# Mutating a nanobody against an Aeromonas caviae phage tail protein

The target was a phage tail protein from Aeromonas caviae, possibly a single domain of it.

Target sequence: MNTLALYFSATTGGFYDHRIHQTIPDDAKLLSDDEYHKKLSELSIGSMNNAYTGEIEYLLINAIAEADHQIFIIKPAVDGGYAKPDHIKMLADWQRYRYELVLMQESPGWPESPQWPQQPEAII

The site lay along a helical stretch bearing acidic and hydrophobic side chains, together with nearby loops. The binder was a 114-residue nanobody (VHH).

Starting sequence: QVQLQESGGGLVQAGGSLRLSCAASGSISSRSVMGWYRQAPGKQREFVAISGTAPTYYAGSVKGRFTISRDNAKNTVYLQMNSLEPEDTAVYYCNVRQGYTQYWGQGTQVTVSA

The predicted pose of the binder on its target:
Amino acid sequence: MNTLALYFSATTGGFYDHRIHQTIPDDAKLLSDDEYHKKLSELSIGSMNNAYTGEIEYLLINAIAEADHQIFIIKPAVDGGYAKPDHIKMLADWQRYRYELVLMQESPGWPESPQWPQQPEAII
Amino acid sequence: QVQLQESGGGLVQAGGSLRLSCAASGSISSRSVMGWYRQAPGKQREFVAISGTAPTYYAGSVKGRFTISRDNAKNTVYLQMNSLEPEDTAVYYCNVRQGYTQYWGQGTQVTVSA
Repeated sequence: MNTLALYFSATTGGFYDHRIHQTIPDDAKLLSDDEYHKKLSELSIGSMNNAYTGEIEYLLINAIAEADHQIFIIKPAVDGGYAKPDHIKMLADWQRYRYELVLMQESPGWPESPQWPQQPEAII
Repeated sequence: QVQLQESGGGLVQAGGSLRLSCAASGSISSRSVMGWYRQAPGKQREFVAISGTAPTYYAGSVKGRFTISRDNAKNTVYLQMNSLEPEDTAVYYCNVRQGYTQYWGQGTQVTVSA
């Protein structure tokens, strides 16, 4: 089956997949697998470690780290063409969840009244 | 439902050490966020330490002296408190976050004498 092709939009900060997302921002650029992993590592626990300024920011960074962990587990199987059909949707759900988390810091309710997105089902 | 039970509090002289434990009952995810908070007499509850998938974060007043750890097999989180000061005197509370639900323990008293 087709290799997973991910687009990244700098405007939205999100990853997109044509097989799942109905619309993709006009500025979104197709990422190679190397570029995708590099982009994820820039937002990994290690690169965000020194950005902690409070408990609520920890919770957000922690949620993003969990999403990165799930994506890290699922994406290779999807890219390799041997993932179960449910896992293609699961990957997309985690990528969208991560995107929604990134947007939380720009919301009017942040940080006093955060509106957390619903966490997807974890593969493990 | 998750229920939390703290233990290990007590009286200790300044410079001493204590190890707090918080055992969780019920099913908790290994990805849950576990933490410690404290409340001194007449003060608001304050953050001490928090641990999850992201690297552990400590309040500035305890960094370098306190270490949080967890044993997922035992559903238990620990707080190792070294170089204790009288200002560390408080009731210490365990907190578990699972999704958007928070669970709190009843607290354990830590008293540090001069």

Numbering runs sequentially along each chain and follows no antibody scheme. Every structure and binding effect here was computed, not measured.

In the starting model, binder Arg31 in CDR1 formed a salt bridge with target Glu66. The CDR2 backbone, from Gly52 to Ala54, hydrogen-bonded to target Tyr58 and Asn62. In CDR3, Arg97 paired with target Glu55, and Tyr100 rested against target Trp116. Each round began from the best design so far and was compared with it, and only improvements were carried forward.

## Round 1: R31T + Y57W

All told, the R31T + Y57W variant was predicted to bind more weakly. Threonine could not keep binder Arg31's salt bridge to target Glu66, and tryptophan enlarged the ring that had lain against target Gly54 and Tyr58. The variant could not be placed reliably, and either mutation may have been responsible.

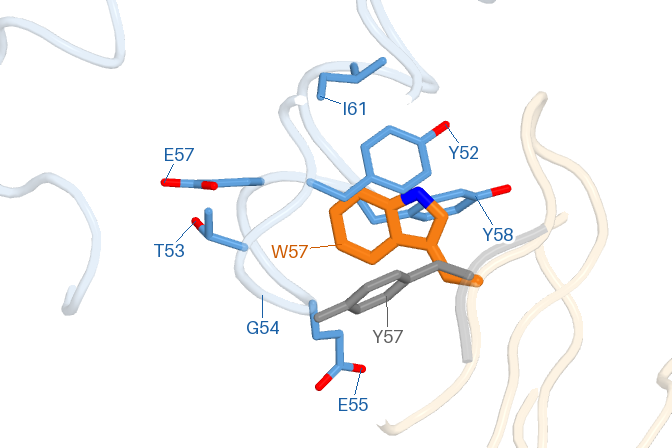
Y57W overlaid on the earlier pose, with the old side chain gray, the new one orange, and target residues including Gly54 and Tyr58 blue. Each close-up shows one of several predicted models, with close polar atoms joined by dashes; the discussion ignores those that don't recur across predictions.

## Round 2: A54L

Put simply, A54L was predicted to leave the binder sticking about as before. Binder Ala54 had touched target Tyr58, Ile61 and Asn62. Leucine offered more hydrophobic surface, but without a trustworthy model of the complex, the lack of gain went unexplained. Alanine stayed.

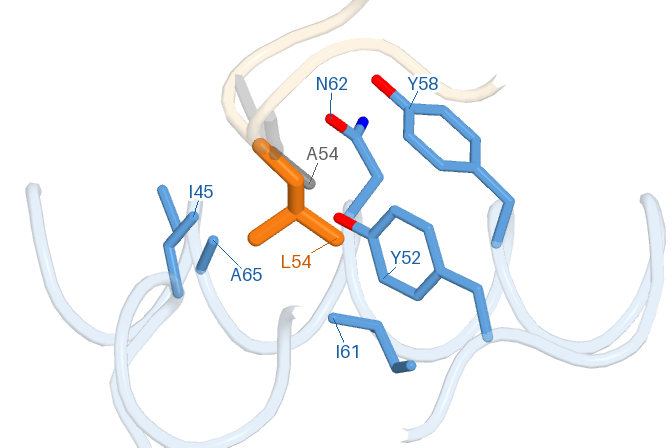
A54L overlaid on the earlier pose, near target Tyr58, Ile61 and Asn62.

## Round 3: S51N + G52K + A54S + Y100F

The verdict on S51N + G52K + A54S + Y100F was reduced predicted binding, with an uncertain pose. Lysine may have crowded the spot where binder Gly52's backbone bonded to target Tyr58, while both other CDR2 mutations added polar bulk nearby. Phenylalanine lacked the hydroxyl with which binder Tyr100 probably bonded to the backbone of target Pro117. These effects could not be separated.

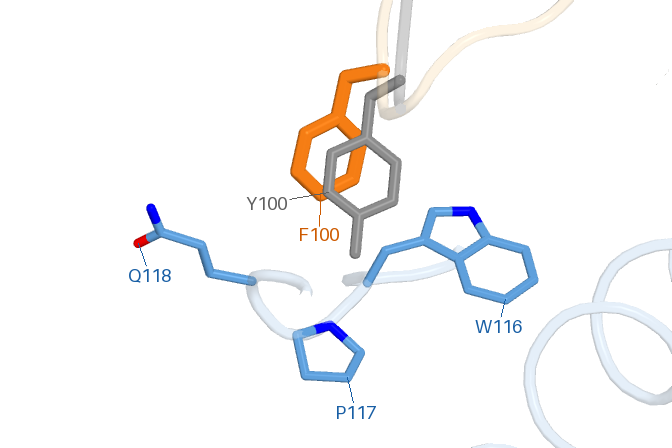
Y100F overlaid on the earlier pose, beside target Trp116, Pro117 and Gln118.

## Round 4: R31L + G52R + A54L + R97L

The R31L + G52R + A54L + R97L variant bound more weakly in the predictions. Replacing binder Arg31 and Arg97 removed the charges paired with target Glu66 and Glu55, and CDR2 gained bulk beside target Tyr58. Lost salt bridges and crowding were both plausible causes, though no dependable pose emerged.

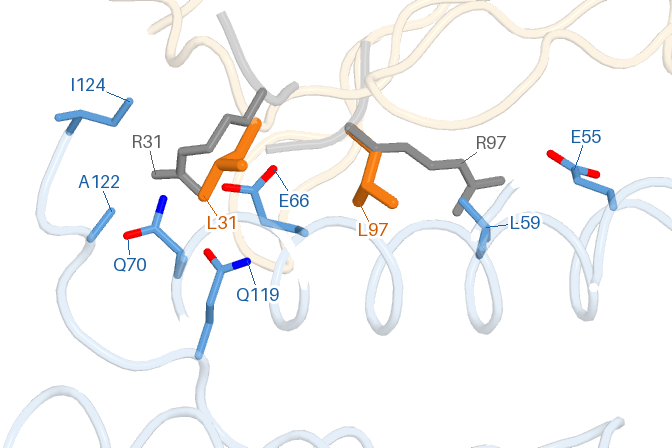
R31L and R97L overlaid on the earlier pose, with target Glu55, Leu59 and Glu66.

## Round 5: S51M

S51M was expected to make the binder stick less tightly. Binder Ser51 had only grazed target Tyr58, and the variant's placement was unclear, so contacts did not explain the loss. Methionine may have disturbed the shape of CDR2.

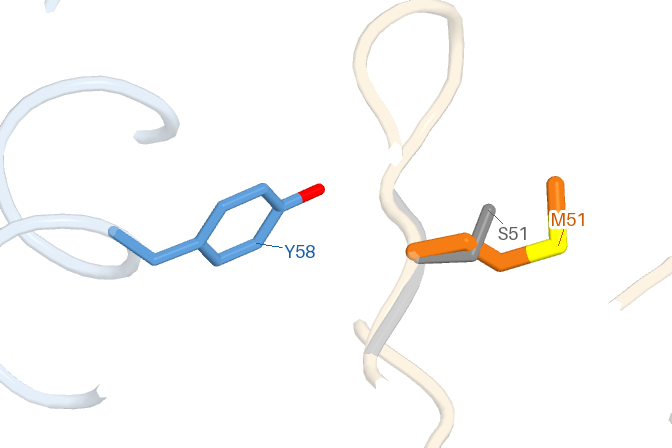
S51M overlaid on the earlier pose, next to target Tyr58.

## Round 6: R31Y + P55R + T56P + Y100W

The verdict on R31Y + P55R + T56P + Y100W was greatly improved predicted binding. Binder Tyr31 gave up the salt bridge but lay against target Tyr36, Glu66 and His69, hydrogen-bonding to Tyr36, His69 and, through its backbone, Asn62. Binder Trp100 kept the contacts with target Trp116 and Pro117, while its larger ring reached Leu59 and Ala63 and hydrogen-bonded to Tyr97.

Binder Arg55 made backbone hydrogen bonds to target Tyr52 and Tyr58, where proline had made only glancing contact and had no amide hydrogen to donate. Binder Pro56 merely brushed the surface, and binder Thr53 lost its hold on target Ala65 and Glu66. Broader aromatic contact plausibly helped, but no mutation was isolated. All four were carried forward.

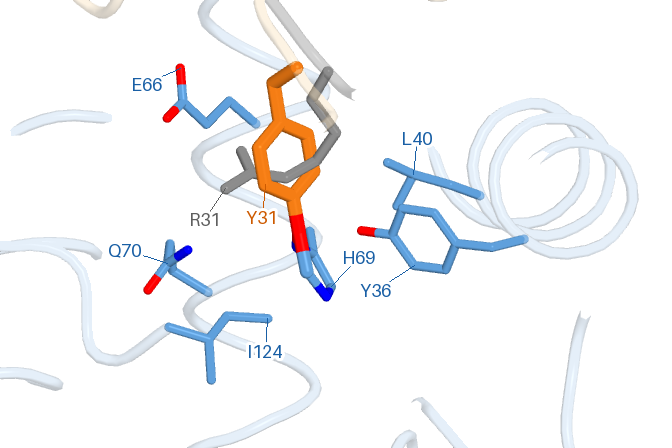
R31Y with the old binder overlaid on the new pose, near target Tyr36, Glu66 and His69.

## Round 7: Y57M

All told, the Y57M variant was predicted to bind about as strongly, and it was not kept. The pose shifted, and methionine retained contact with target Gly54, Glu55 and Tyr58 while losing Tyr52 and Thr53, including a hydrogen bond. A flexible hydrophobic chain could apparently cover this patch about as well as the ring.

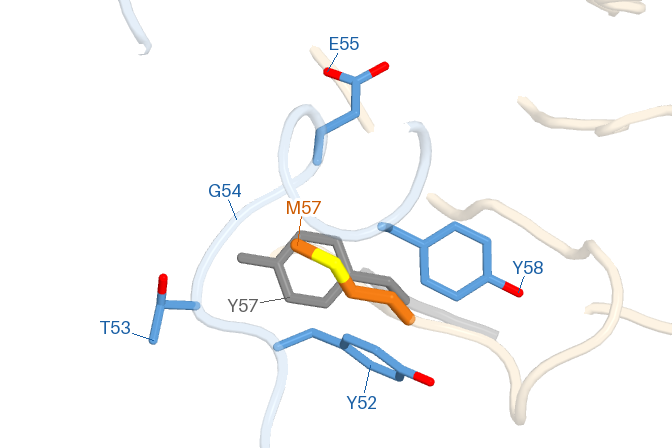
Y57M beside target Tyr52, Thr53, Gly54, Glu55 and Tyr58.

## Round 8: R97S

Put simply, R97S was predicted to make the binder stick far less tightly. Binder Arg97 had formed a salt bridge with target Glu55 and leaned on Leu59. Short, neutral serine could presumably do neither, and the complex could no longer be modelled with confidence.

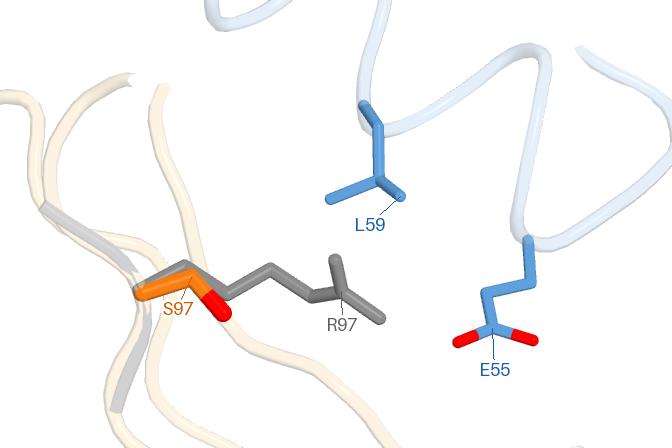
R97S overlaid on the earlier pose, with target Glu55 and Leu59.

## Round 9: Y31P + T53I

The verdict on Y31P + T53I was improved computed binding. Binder Pro31 kept only the contact with target Glu66. Binder Ile53 lost threonine's side-chain hydrogen bond to target Asn62 but kept the backbone one, and settled against Leu40, Ala65, Glu66 and His69. Binder Ala54 also engaged target Asn62, while binder Val33, Arg55 and Tyr57 gave up some contact. New hydrophobic packing may have outweighed the lost polar bonds, although neither mutation was tested alone. Both were kept.

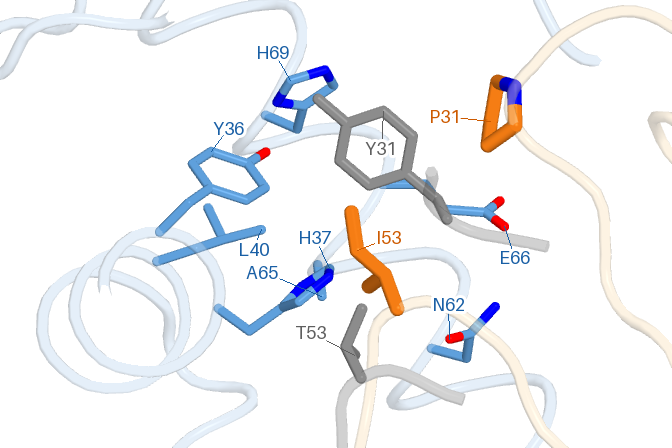
T53I and Y31P among target Leu40, Asn62, Ala65, Glu66 and His69.

## Round 10: I53T + A54V + R55P + W100T

The I53T + A54V + R55P + W100T variant was modelled as binding more weakly. Binder Thr53 lost isoleucine's packing, binder Pro55 lost contact with target Asn50, and binder Thr100 reached only target Trp116. Binder Val54 made the same contacts as alanine. The shrunken contact at binder positions 53 and 100 was a likely, though unisolated, cause.

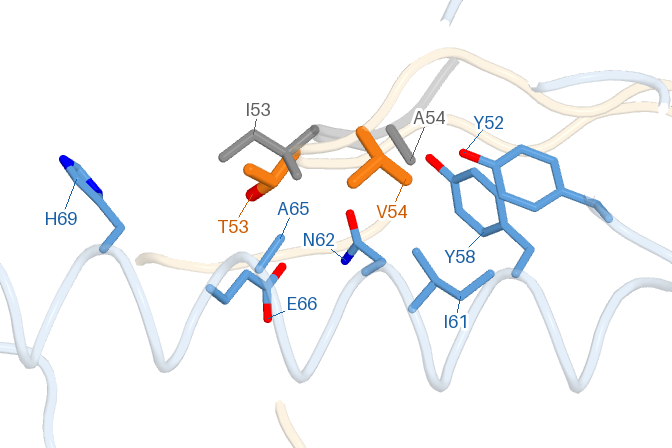
I53T and A54V near target Tyr58, Asn62, Ala65 and Glu66.

## Round 11: I53N + R55V + R97K + W100K

I53N + R55V + R97K + W100K was expected to make the binder stick far less tightly, and no reliable pose was found. Polar side chains replaced binder Ile53 and Trp100, which had covered target Leu40 and Leu59, respectively. Lysine kept binder Arg97's charge with less reach, and valine shortened the side chain beside target Asn50. Any of these could have contributed.

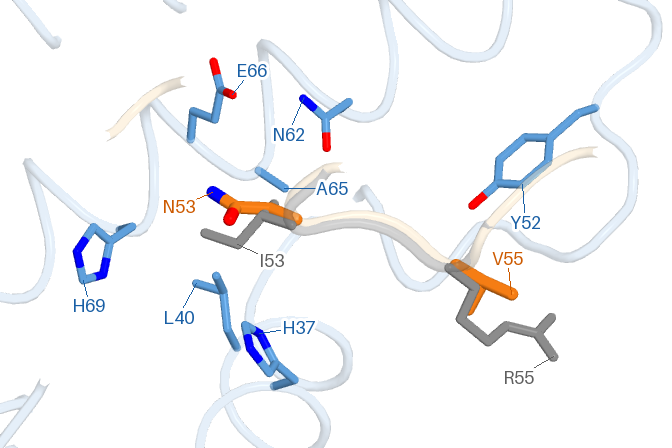
I53N and R55V overlaid on the earlier pose, with target Leu40, Tyr52 and Ala65.

## Round 12: I28V + G52S

The verdict on I28V + G52S was sharply reduced predicted binding, with the pose unresolved. Binder Ile28 had made no lasting target contact, whereas Gly52's backbone had bonded to target Tyr58. Suspicion fell on serine, which takes more room and permits fewer backbone shapes, though an indirect effect of I28V remained possible.

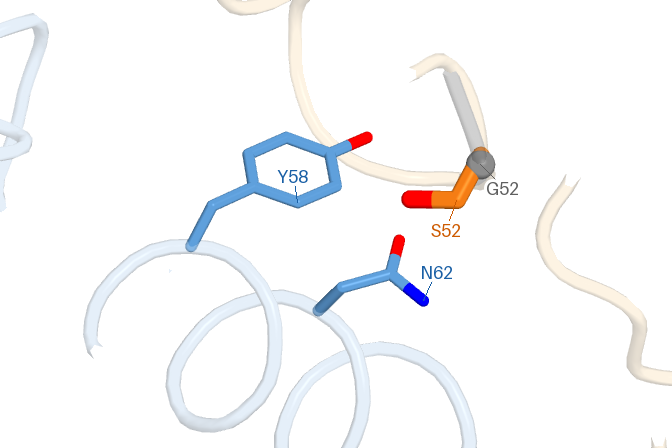
G52S overlaid on the earlier pose, beside target Tyr58 and Asn62.

## Round 13: R55E

All told, the R55E variant was predicted to bind much as before. The binder's new glutamate lost contact with target Asn50 but kept the backbone hydrogen bond to target Tyr52, and binder Ile53 gained a backbone bond to target His37. Tolerance of a charge reversal suggested that the backbone mattered more here than the side chain. Arginine stayed.

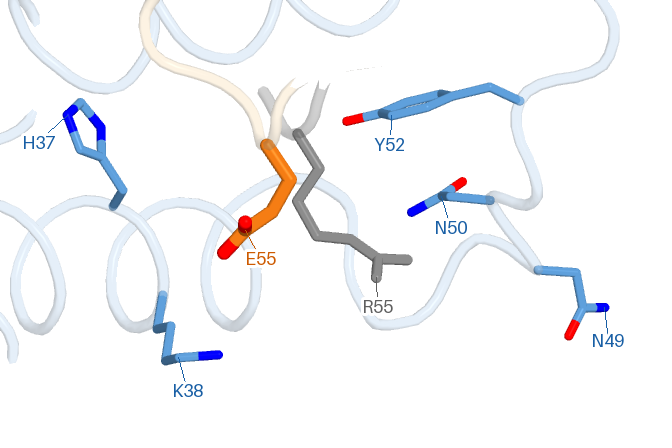
R55E near target Asn49, Asn50 and Tyr52.

## Round 14: I50T + R55L + R97V + G99F

Put simply, I50T + R55L + R97V + G99F made the binder stick far less tightly in the predictions, which gave no convincing pose. Valine removed the charge facing target Glu55, echoing round 8. Threonine also offered less hydrophobic surface to target Tyr58 and Leu59, leucine replaced the arginine beside Asn50, and phenylalanine replaced a glycine bonded to Gln119. The loss could not be assigned to one mutation.

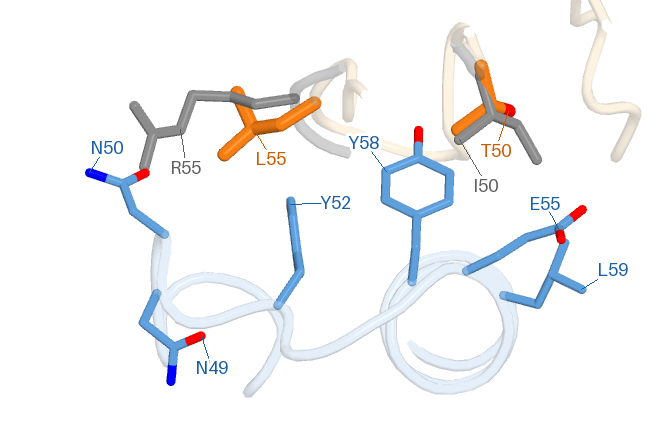
R55L and I50T overlaid on the earlier pose, with target Asn50, Tyr52, Tyr58 and Leu59.

## Round 15: A54V

The verdict on A54V was improved predicted binding, and it was kept. Binder Val54 preserved the backbone bonds and packing with target Tyr58 and Asn62 while reaching Ile45 and Tyr52. Binder Ile53 also came against target His37. The added methyl groups seemed to fill a small hydrophobic space, a benefit not seen alongside the other mutations of round 10. Leucine had brought no gain in round 2, perhaps because of its shape or the different surrounding residues.

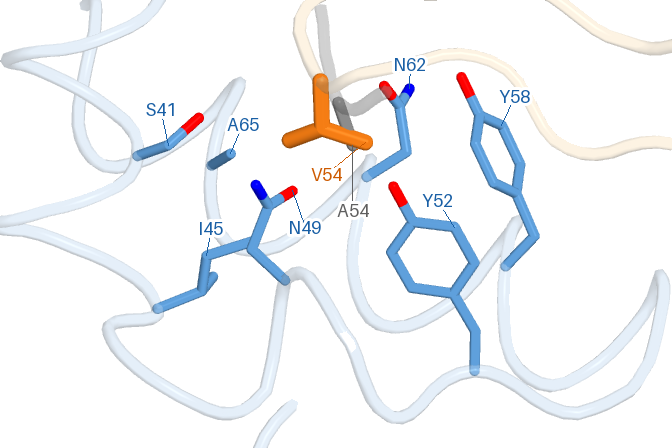
A54V among target Ile45, Tyr52, Tyr58 and Asn62.

## Round 16: S32N + S51F + Y57L + W100L

The S32N + S51F + Y57L + W100L variant was predicted to bind far more weakly and could not be positioned with confidence. Leucine side chains could not reproduce the hydrogen bonds from binder Tyr57 to target Thr53 and Gly54, or from binder Trp100 to target Tyr97 and Pro117. The binder's serines had scarcely met the target, but their larger replacements may have distorted the loops.

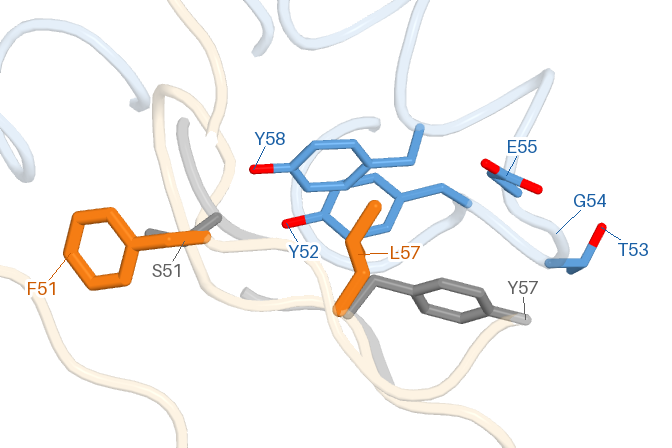
Y57L and S51F overlaid on the earlier pose, near target Thr53, Gly54 and Tyr58.

## Round 17: G52H

G52H was expected to make the binder stick far less tightly. No credible pose emerged, but histidine probably could not fit where binder Gly52 had brought the backbone up to target Tyr58. This agreed with the losses in variants carrying lysine, arginine or serine there.

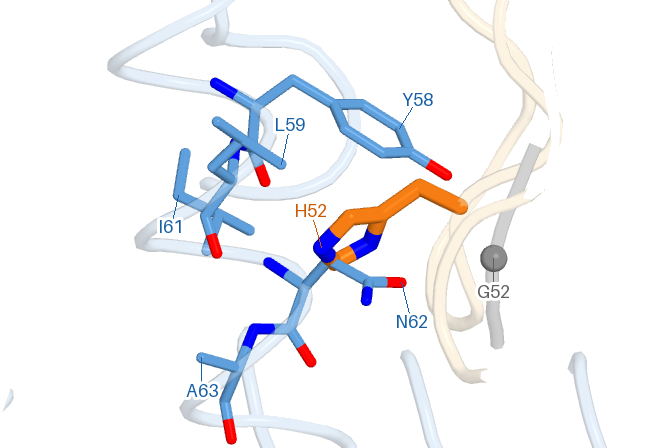
G52H overlaid on the earlier pose, beside target Tyr58, Leu59 and Asn62.

## Round 18: R55P + W100T

The verdict on R55P + W100T was greatly reduced predicted binding. Binder Arg55 had by now formed hydrogen bonds with target Asn49 and Asn50, and binder Trp100 had spanned target Leu59, Ala63 and Trp116. Since R55E had been tolerated, losing the large ring seemed the likelier cause, though proline may also have constrained CDR2. The contacts did not explain why this pair gave no clear pose here when the round 10 variant had one.

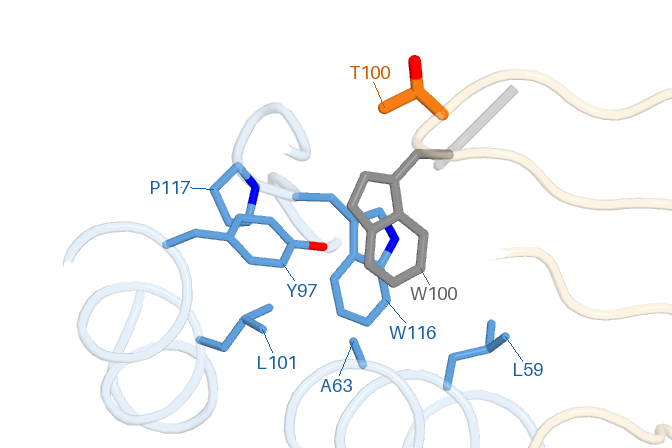
W100T overlaid on the earlier pose, with target Leu59, Ala63, Tyr97 and Trp116.

## The resulting design and the target's preferences

The best design overall came from round 15 and carried R31P + T53I + A54V + P55R + T56P + Y100W relative to the start. It was predicted to bind far more strongly than the starting design, with moderate confidence in the modelled interface.

Final sequence: QVQLQESGGGLVQAGGSLRLSCAASGSISSPSVMGWYRQAPGKQREFVAISGIVRPYYAGSVKGRFTISRDNAKNTVYLQMNSLEPEDTAVYYCNVRQGWTQYWGQGTQVTVSA

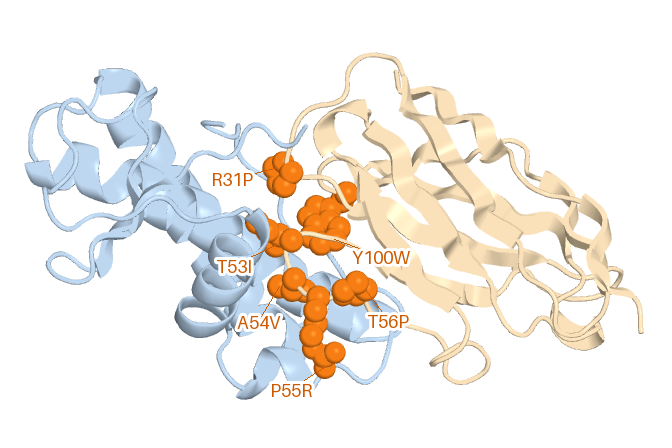
The final complex, with the target pale blue, the binder pale orange and side chains that differ from the start as orange spheres.

The predictions favored a CDR2 backbone held close to target Tyr58 and Asn62, with glycine at binder position 52 followed by branched hydrophobic residues: isoleucine at 53 toward target Leu40 and Ala65, and valine at 54 toward target Ile45 and Tyr52. They also favored binder Arg97 opposite target Glu55, which framework Tyr37 and Phe47 contacted too, and tryptophan at binder position 100 across target Leu59, Ala63 and Trp116. Single mutations supported the choices at 52, 54 and 97, while those at 53 and 100 rested on combined changes.

Elsewhere the binder had more freedom, as position 55 tolerated glutamate, 57 tolerated methionine, and improved designs did without the salt bridge at 31. The predictions argued against adding a side chain at 52, enlarging Ser51 or removing Arg97 and, less directly, against smaller or polar residues at 53 and 100.